Rounds of edits on a minibinder for a bacterial glycosyltransferase 2-like domain

The target is a glycosyltransferase 2-like domain-containing protein from bacteria, and the binder is a 66-residue minibinder.

Target sequence: MSWKPPKILVGAPTADVKNYCAEDWVENVKRFLYPTEVDVFLADNSESKGNEKYLKSLGAQSQRVNFAPDDPIISRITKGHNLVRQKALEGGYDFLLHLETDIFPPDDVLIRLLAHRKPVVGASYDVFDWHDREPVMIQIKEEHDEEPSGAHVKGKHNLLAYDGNLTQAWANGIGCVLIHRSILELIEFRYDKDRDGFCDSWFAYDLRAKGIPMYVDTSIYAYHQNKDWRKFGNEFVSKVHTY
Starting design: FLDEIKDGAAKEFTKLFRDKIQEYLKKNGNTDRNRSFLRRVIKAFLKAFFGDGDFDLDDALDFFLN

Predicted starting complex, target first:
């Protein structure tokens, strides 16, 4: 590694439905303990035009995602992720910290993830379950399931994986994950129209297919300030959760 | 500790990081809890930018925290 700090982009797709915490999120990123300032890029997936201007007023770079009005939600989200990927590569960043705008890691997240010297390493965070269960994002491979019917299905959540160590995961969400540019060069975000899984699950699938391990530092816990969607059912939760 | 860093750019970024550490203590209080948190931060910084280099950890911690 050179004797200069890696150049970091912090970014994610977002939308006006997450504006309730967007200002706090930008302020949290500004507090990250790192030798230099980091840049922030937010891909705007809002239905209405103009939210990228609001995001810029908070101090982020932003661009509206180019999608057709009838694009399915999963396609629009995938385009948002790939816009962030594109900005990380074109801007000459060494790493992308993919950080969803409702996730709040501690001030030392960036330096601690970087210190592992892994191409893909994330922090722990919860996903609030629809039935008041404690959500767990880390999935550990089940011994008997080698090839899932979709990107996501064969891992399982395991609360014992949250043991404070650096852990190799079958899958982890991309809500708070540090990704080296070489991985972004190898893997575009995607989905499969014929098989279940959002682009975070397909990202884990594609890493495995290339023999690239995904890690999680379970000593780092990021607060997930997601809304309580228990009263709206599975289809609504999937739609909102993927932003 | 600082004199052991030979590369001028690395020395400069190390000083900037010290400034961030000191600003953190000023904003949040120079307490045992915050200093303990920052020891972990400083260890991560050393690992990230200097690897397994043979720095005297106590000298480095003193430089950043005092």
């Amino acid at each position: 590694m050179s004797w200069k700090p890696p150049k970091i982009l912090v970014g994610a797709p977002t939308a006006d439905v997450k504006n309730y915490c967007a200002e706090d999120w930008v302020e949290n990123v500004k507090r990250f303990l790192y030798p230099t300032e980091v840049d922030v890029f937010l891909a705007d997936n809002s239905e209405s035009k103009g939210n990228e201007k609001y995001l810029k007023s908070l101090g982020a770079q932003s661009q509206r995602v180019n999608f057709a009005p009838d694009d399915p939600i999963i396609s629009r989200i995938t385009k948002g992720h790939n816009l962030v990927r594109q900005k990380a590569l074109e801007g000459g960043y060494d790493f992308l910290l993919h950080l969803e705008t409702d996730i709040f890691p501690p001030d030392d997240v960036l330096i601690r993830l970087l210190a592992h010297r892994k191409p893909v390493v994330g922090a722990s965070y919860d996903v609030f379950d629809w039935h008041d269960r404690e959500p767990v994002m880390i999935q550990i491979k089940e011994e008997h399931d080698e090839e899932p019917s979709g990107a996501h299905v064969k891992g399982k959540h395991n609360l014992l994986a949250y043991d404070g160590n650096l852990t190799q995961a079958w899958a982890n969400g991309i809500g708070c994950v540090l990704i080296h540019r070489s991985i972004l060069e190898l893997i575009e975000f995607r989905y499969d129209k014929d098989r279940d899984g959002f682009c975070d699950s397909w990202f884990a699938y594609d890493l495995r297919a290339k023999g690239i391990p995904m890690y999680v530092d379970t000593s780092i816990y990021a607060y997930h300030q997601n809304k309580d969607w228990r009263k709206f059912g599975n289809e609504f939760v999937s739609k909102v959760h993927t932003y | 500790f600082l004199d052991e860093i030979k590369d001028g750019a690395a020395k400069e970024f190390t000083k900037l990081f010290r400034d961030k550490i000191q600003e953190y203590l000023k904003k949040n209080g120079n307490t045992d809890r915050n200093r303990s948190f920052l020891r972990r931060v400083i260890k991560a910084f050393l690992k990230a930018f200097f690897g397994d280099g043979d720095f005297d950890l106590d000298d480095a911690l003193d430089f950043f925290l005092n």

Every structure and every outcome described here is computed, not measured in a laboratory.

Round 1 makes two edits to the starting design, which serves as the first template: F13Y/A48W. The pair ranks worse, so the template stays as it is. In the template, F13 on the binder's first helix lies against K4, P5 and P35 of the target, while A48 on the second helix sits against L114 and A115, its backbone hydrogen-bonded to R117. Y13 trades P35 for W3 and T36. W48 keeps the backbone bond and also reaches P6 and R117, but D7 of the binder loses W3 and F49 loses Y34. Perhaps the bulky tryptophan crowds a spot that suits a small alanine, though the two edits can't be separated.

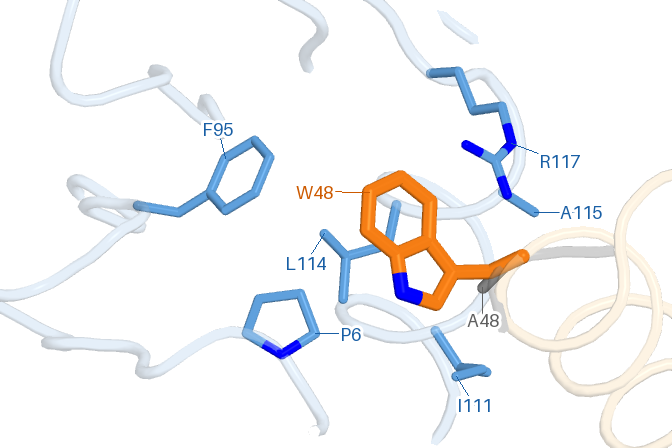
Close-up of A48W, with the old side chain in gray, the new one in orange, and target residues P6, F95, I111, L114, A115 and R117 in blue. Here and below, any dashes link polar atoms that lie close in one sampled model; the text follows the consensus of the predictions, so the two can differ.

Round 2 changes A44, in the middle of the second helix, to glutamate: A44E. Computed binding goes down by a large margin, and the template is kept. A44 rests its small methyl group on I111 and R112 of the target. E44 has only faint contact with I111, R112 and A115. A negative charge might have been expected to pair with the positive R112, but no such bond appears in the model. The likely cost is a charged group placed beside greasy I111.

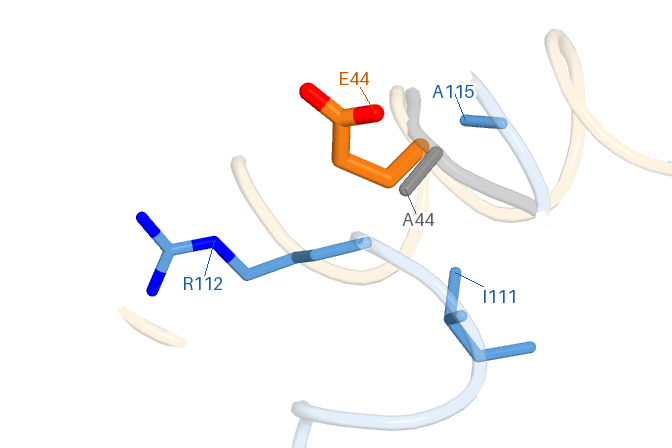
Close-up of A44E, with target residues I111, R112 and A115.

Round 3 pairs two larger side chains on the second helix, V41L/F49W. By the score this version is inferior to the template, which carries on. V41 touches the target's L33 and D108, and L41 adds I111. F49 lies across P5, P6, Y34, P35 and I111, whereas W49 gives up P35 and I111 and picks up L114. F17 of the binder also gains I111. The contacts are reshuffled more than lost, so they don't clearly explain the drop. One possibility is that the larger tryptophan fits less well among these residues.

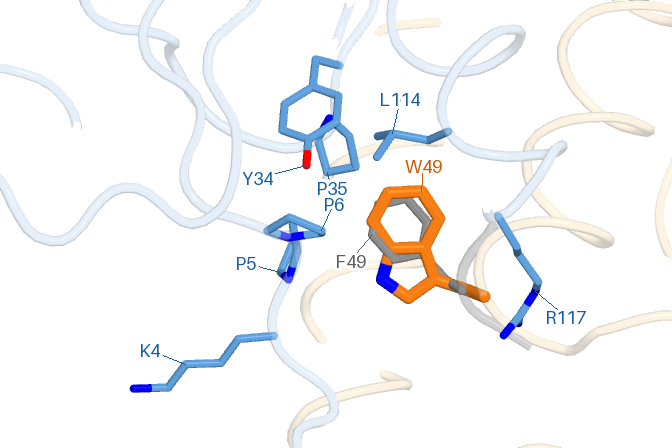
Close-up of F49W, with target residues K4, P5, P6, Y34, P35, L114 and R117.

Round 4 combines F17P/F50N. The modelled interaction gets far weaker, and the edits are dropped. F17, on the first helix, packs against L33, Y34 and P35 of the target, while F50 on the second helix has only a slight contact with R117. With both changed, the model can't place the binder reliably, so there are no new contacts to read. Proline tends to break helices and also removes the aromatic ring, which makes it a plausible culprit, but the pair was tried only together.

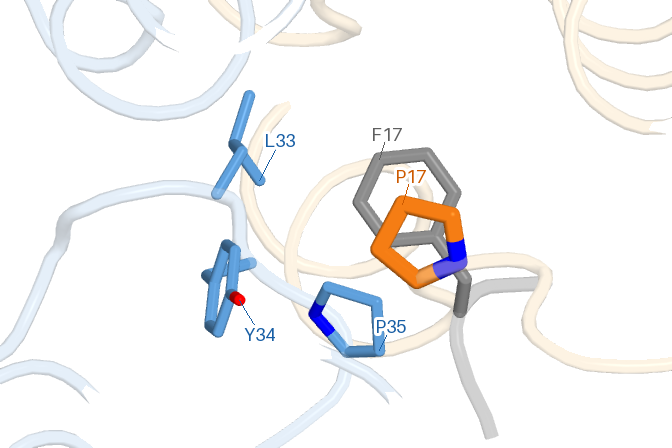
Close-up of F17P, with the variant laid onto the earlier design's pose and target residues L33, Y34 and P35.

Round 5 tries D7M/A44G, and the result ranks far worse. The template is unchanged. D7, in the loop before the first helix, touches the target's W3, and M7 still does. At position 44, glycine has no side chain: it keeps a faint contact with I111, gains an equally faint one with A115, and loses R112. F17 of the binder picks up I111. The lost methyl group may matter, and glycine also loosens helices, but the change at position 7 could share the blame.

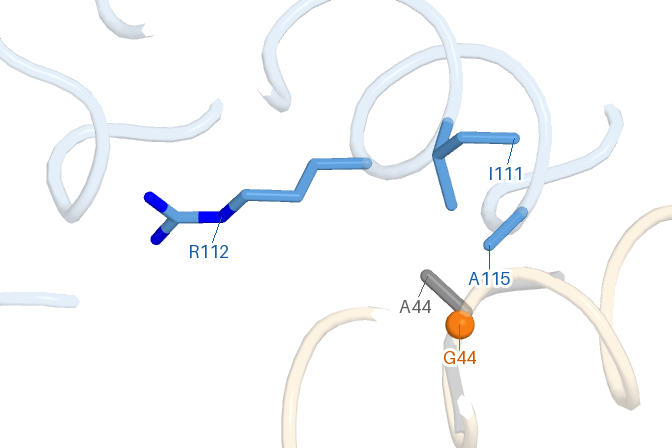
Close-up of A44G, with target residues I111, R112 and A115.

Round 6 edits two phenylalanines, one on each helix: F17L/F49E. Computed binding falls steeply, and neither edit is carried forward. In the template F17 covers L33, Y34 and P35 of the target, and F49 covers P5, P6, Y34, P35 and I111. The model finds no dependable placement for the double variant. Putting a charged glutamate among prolines and other greasy residues is a reasonable suspect, yet F17L changes at the same time and may contribute.

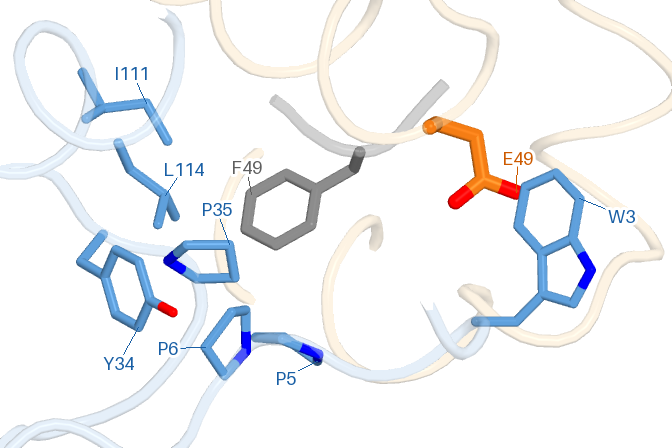
Close-up of F49E, with the variant laid onto the earlier design's pose and target residues W3, P5, P6, Y34, P35, I111 and L114.

Round 7 isolates position 17 with a single edit, F17V. It is far inferior by the score, and the template holds. V17 touches only L33 of the target, where F17 also reached Y34 and P35. The whole binder shifts: F13 swaps K4 and P5 for L33 and Y34, and the salt bridge between the binder's K20 and the target's E37 is lost. Valine is smaller than phenylalanine and has no ring, so it probably can't fill the same space.

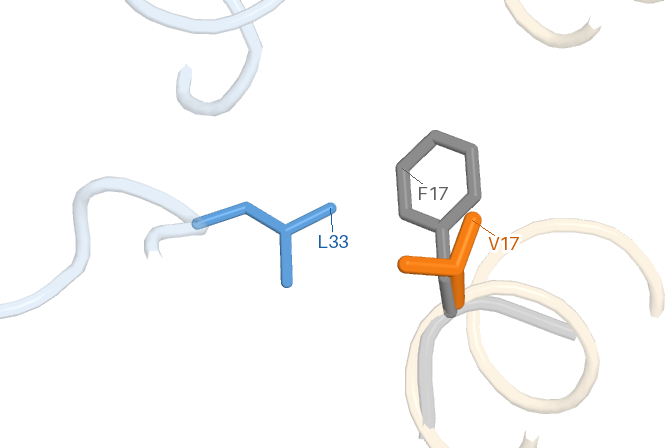
Close-up of F17V, with the old binder laid onto the new pose and target residue L33.

Round 8 joins that valine to a change on the second helix, F17V/V41I. Once again the ranking is far worse, and the template stays. V41 sits on L33 and D108 of the target, and isoleucine is only slightly larger. The model gives no reliable pose, so the effect of I41 can't be read. F17V does similar damage alone, which may be enough to account for this result.

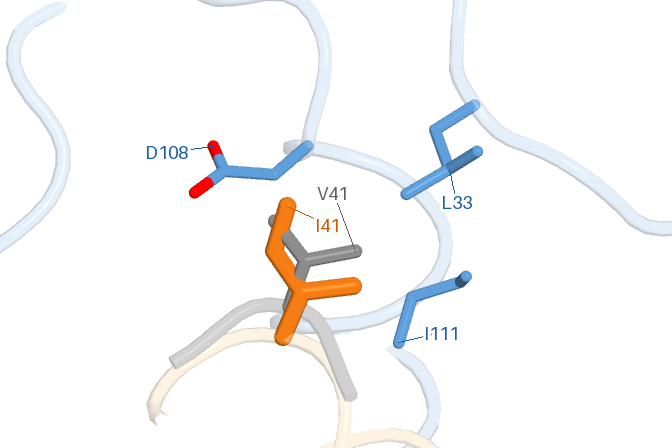
Close-up of V41I, with target residues L33, D108 and I111.

Round 9 changes two neighbours at the start of the second helix, F37H/L38D. The modelled interaction weakens greatly, so both are set aside. F37 packs against L33 and D108 of the target, while L38 has only a slight touch on L33. H37 retains a faint contact with D108 alone, and D38 has no lasting contact. Elsewhere the binder's Y24 gains D107, but D7 loses W3, F13 loses K4, and the bridge from K20 to E37 disappears. Histidine is more polar than phenylalanine and a poorer match for L33. The aspartate also adds a negative charge near the target's D107 and D108, and the two effects can't be told apart.

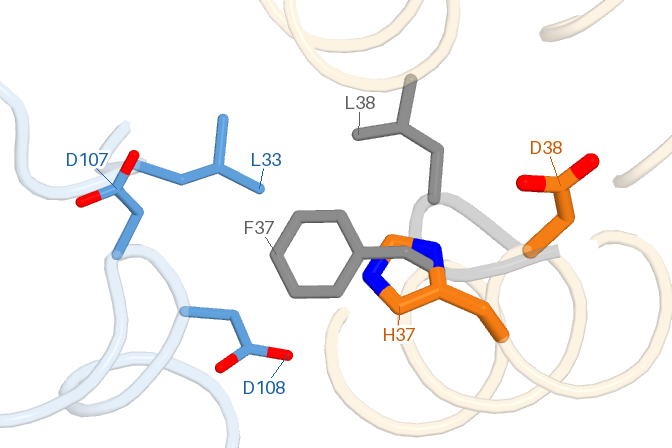
Close-up of F37H/L38D, with target residues L33, D107 and D108.

Round 10 returns to the first helix with F17R. This ranks far worse, leaving the template in place. Arginine is long enough to span much of the space that F17 occupies against L33, Y34 and P35, but it carries a positive charge. The model doesn't settle on a trustworthy pose. The simplest inference is that a charged side chain is a poor stand-in for a greasy ring here.

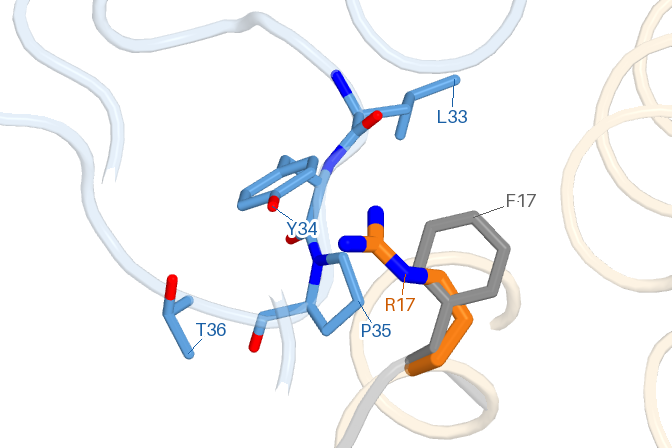
Close-up of F17R, with the variant laid onto the earlier design's pose and target residues L33, Y34, P35 and T36.

Round 11 puts a greasy, branched side chain at the same position: F17I. Computed binding still goes down by a wide margin, and the edit isn't kept. The contacts give little warning. I17 holds on to L33, Y34 and P35 of the target and even adds I111, although the binder's F49 loses that same I111. The contact list alone therefore doesn't explain the size of the drop. Losing the aromatic ring is the obvious candidate.

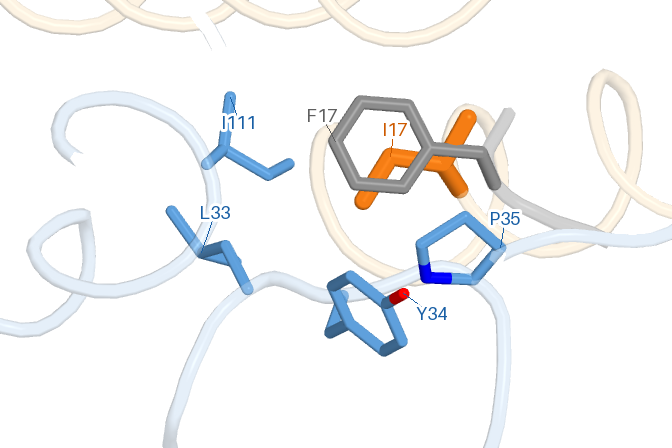
Close-up of F17I, with target residues L33, Y34, P35 and I111.

Round 12 tests an acid on its own at position 49, F49D. It is far inferior by the score, and the template carries on. F49 had spread over P5, P6, Y34, P35 and I111 of the target. D49 leaves all of them and touches only W3. The binder's F45 gains W3 while D7 loses it. A short, negatively charged side chain offers little to a patch made largely of prolines and greasy residues, which probably accounts for the loss.

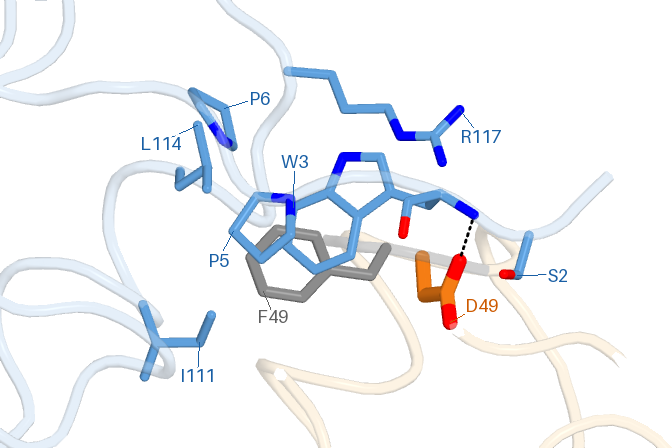
Close-up of F49D, with target residues S2, W3, P5, P6, I111, L114 and R117.

Round 13 places leucine at that position, F49L. The ranking hardly moves, so the template is left as it was. L49 keeps P5, P6 and P35 of the target, gives up Y34 and I111, and gains W3. Leucine has no ring but is still greasy and fairly large, and that seems to be enough to hold the predicted binding level.

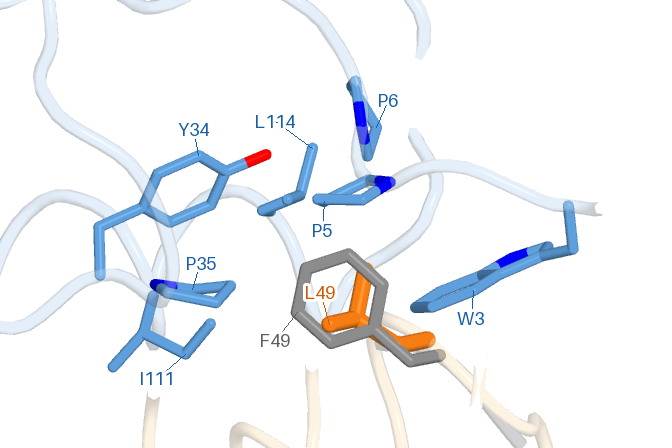
Close-up of F49L, with target residues W3, P5, P6, Y34, P35, I111 and L114.

Round 14 adds a single hydroxyl group on the second helix, F45Y. This version ranks better and becomes the new template. F45 rests on P35 and I111 of the target, and Y45 touches the same two residues. Since the listed contacts don't change, they don't explain the gain. Tyrosine keeps the aromatic ring while adding some polarity, which may suit a partly exposed site.

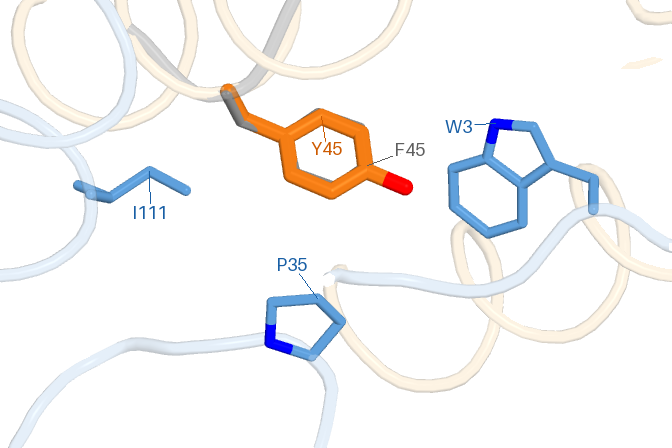
Close-up of F45Y, with target residues W3, P35 and I111.

Round 15 builds on Y45 with one edit on each helix, A9T/F49A. The modelled interaction gets stronger, and both edits join the template. A9 had only a faint contact with W3 of the target. T9 hydrogen-bonds to S2 and packs against K4. Nearby, the side chain of D7 now bonds to the backbone of W3, and A10 forms a backbone-to-backbone bond with W3. The cost is at position 49, where F49 had touched W3, P5, P6, Y34, P35, I111 and L114, and A49 keeps only W3. F13 also loses W3. The new polar contacts around S2 and W3 may outweigh the lost packing, but neither edit can be credited alone.

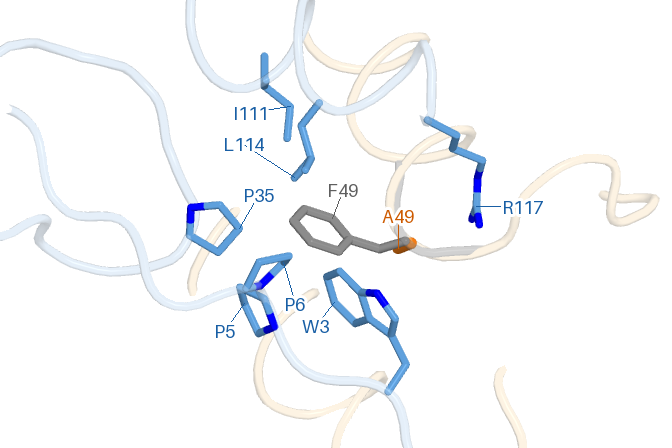
Close-up of F49A, with target residues W3, P5, P6, P35, I111, L114 and R117.

Round 16 enlarges the side chain at position 44, A44L. Computed binding is essentially level, so the template stays. L44 touches I111 and R112 of the target, just as A44 does. Around it, F13 gains P35, while F17 and V41 each gain I111, and the binder's R40 no longer sits close to the like-charged R112. Against that, A10 loses both its packing and its backbone bond with W3. These gains and losses may roughly cancel.

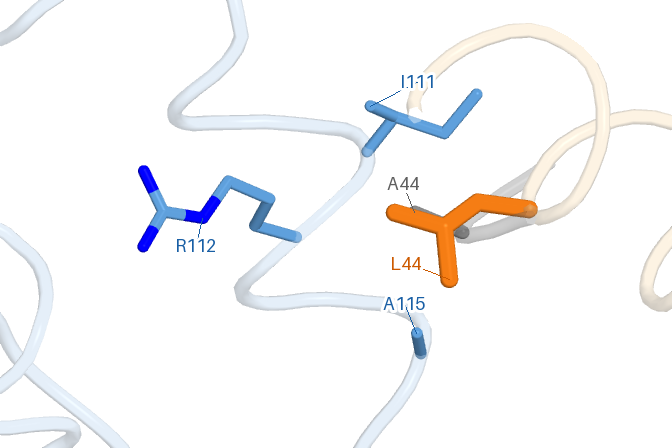
Close-up of A44L, with target residues I111, R112 and A115.

The best design overall is the template from round 15, which carries A9T, F45Y and F49A and ranks better than the starting design.

Final design: FLDEIKDGTAKEFTKLFRDKIQEYLKKNGNTDRNRSFLRRVIKAYLKAAFGDGDFDLDDALDFFLN

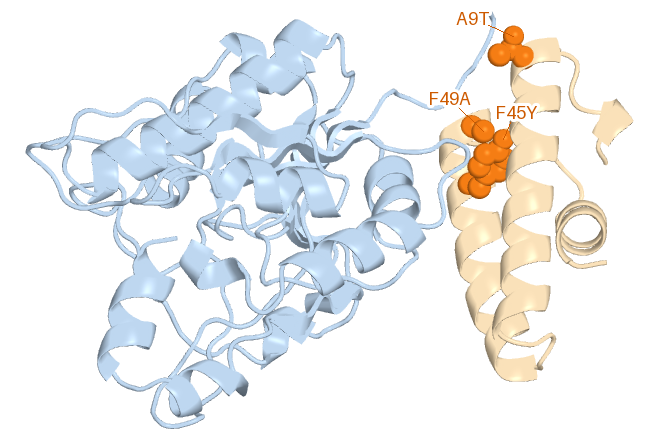
The whole final complex, with the target in pale blue, the binder in pale orange, and the side chains that differ from the start as orange spheres.

What does this target want from a binder? The predictions most firmly favor phenylalanine at position 17, against the target's L33, Y34 and P35. Valine, isoleucine and arginine each rank far worse there alone, and leucine and proline do so in pairs. Position 45 favors an aromatic side chain over P35 and I111, with tyrosine ahead of phenylalanine.

Position 44, beside I111 and R112, accepts alanine or leucine about equally. Glutamate is strongly disfavored, and glycine looks poor, though it was tried only alongside D7M. Position 49 tolerates phenylalanine or leucine, and alanine appears in the best design, but only together with A9T. An acid there is best avoided: aspartate fails alone, and glutamate fails in a pair. Tryptophan at 48 or 49 came out worse, each time with a second edit.

At the start of the first helix, the predictions favor small or polar groups that can hydrogen-bond around S2 and W3, as D7, T9 and the backbone of A10 do in the final model. F37 against L33 and D108 also seems worth keeping, although its replacement was tested only with L38D. K20 bridging to the target's E37, and R40 to its D108, are sensible charge pairs to preserve, but neither was edited directly.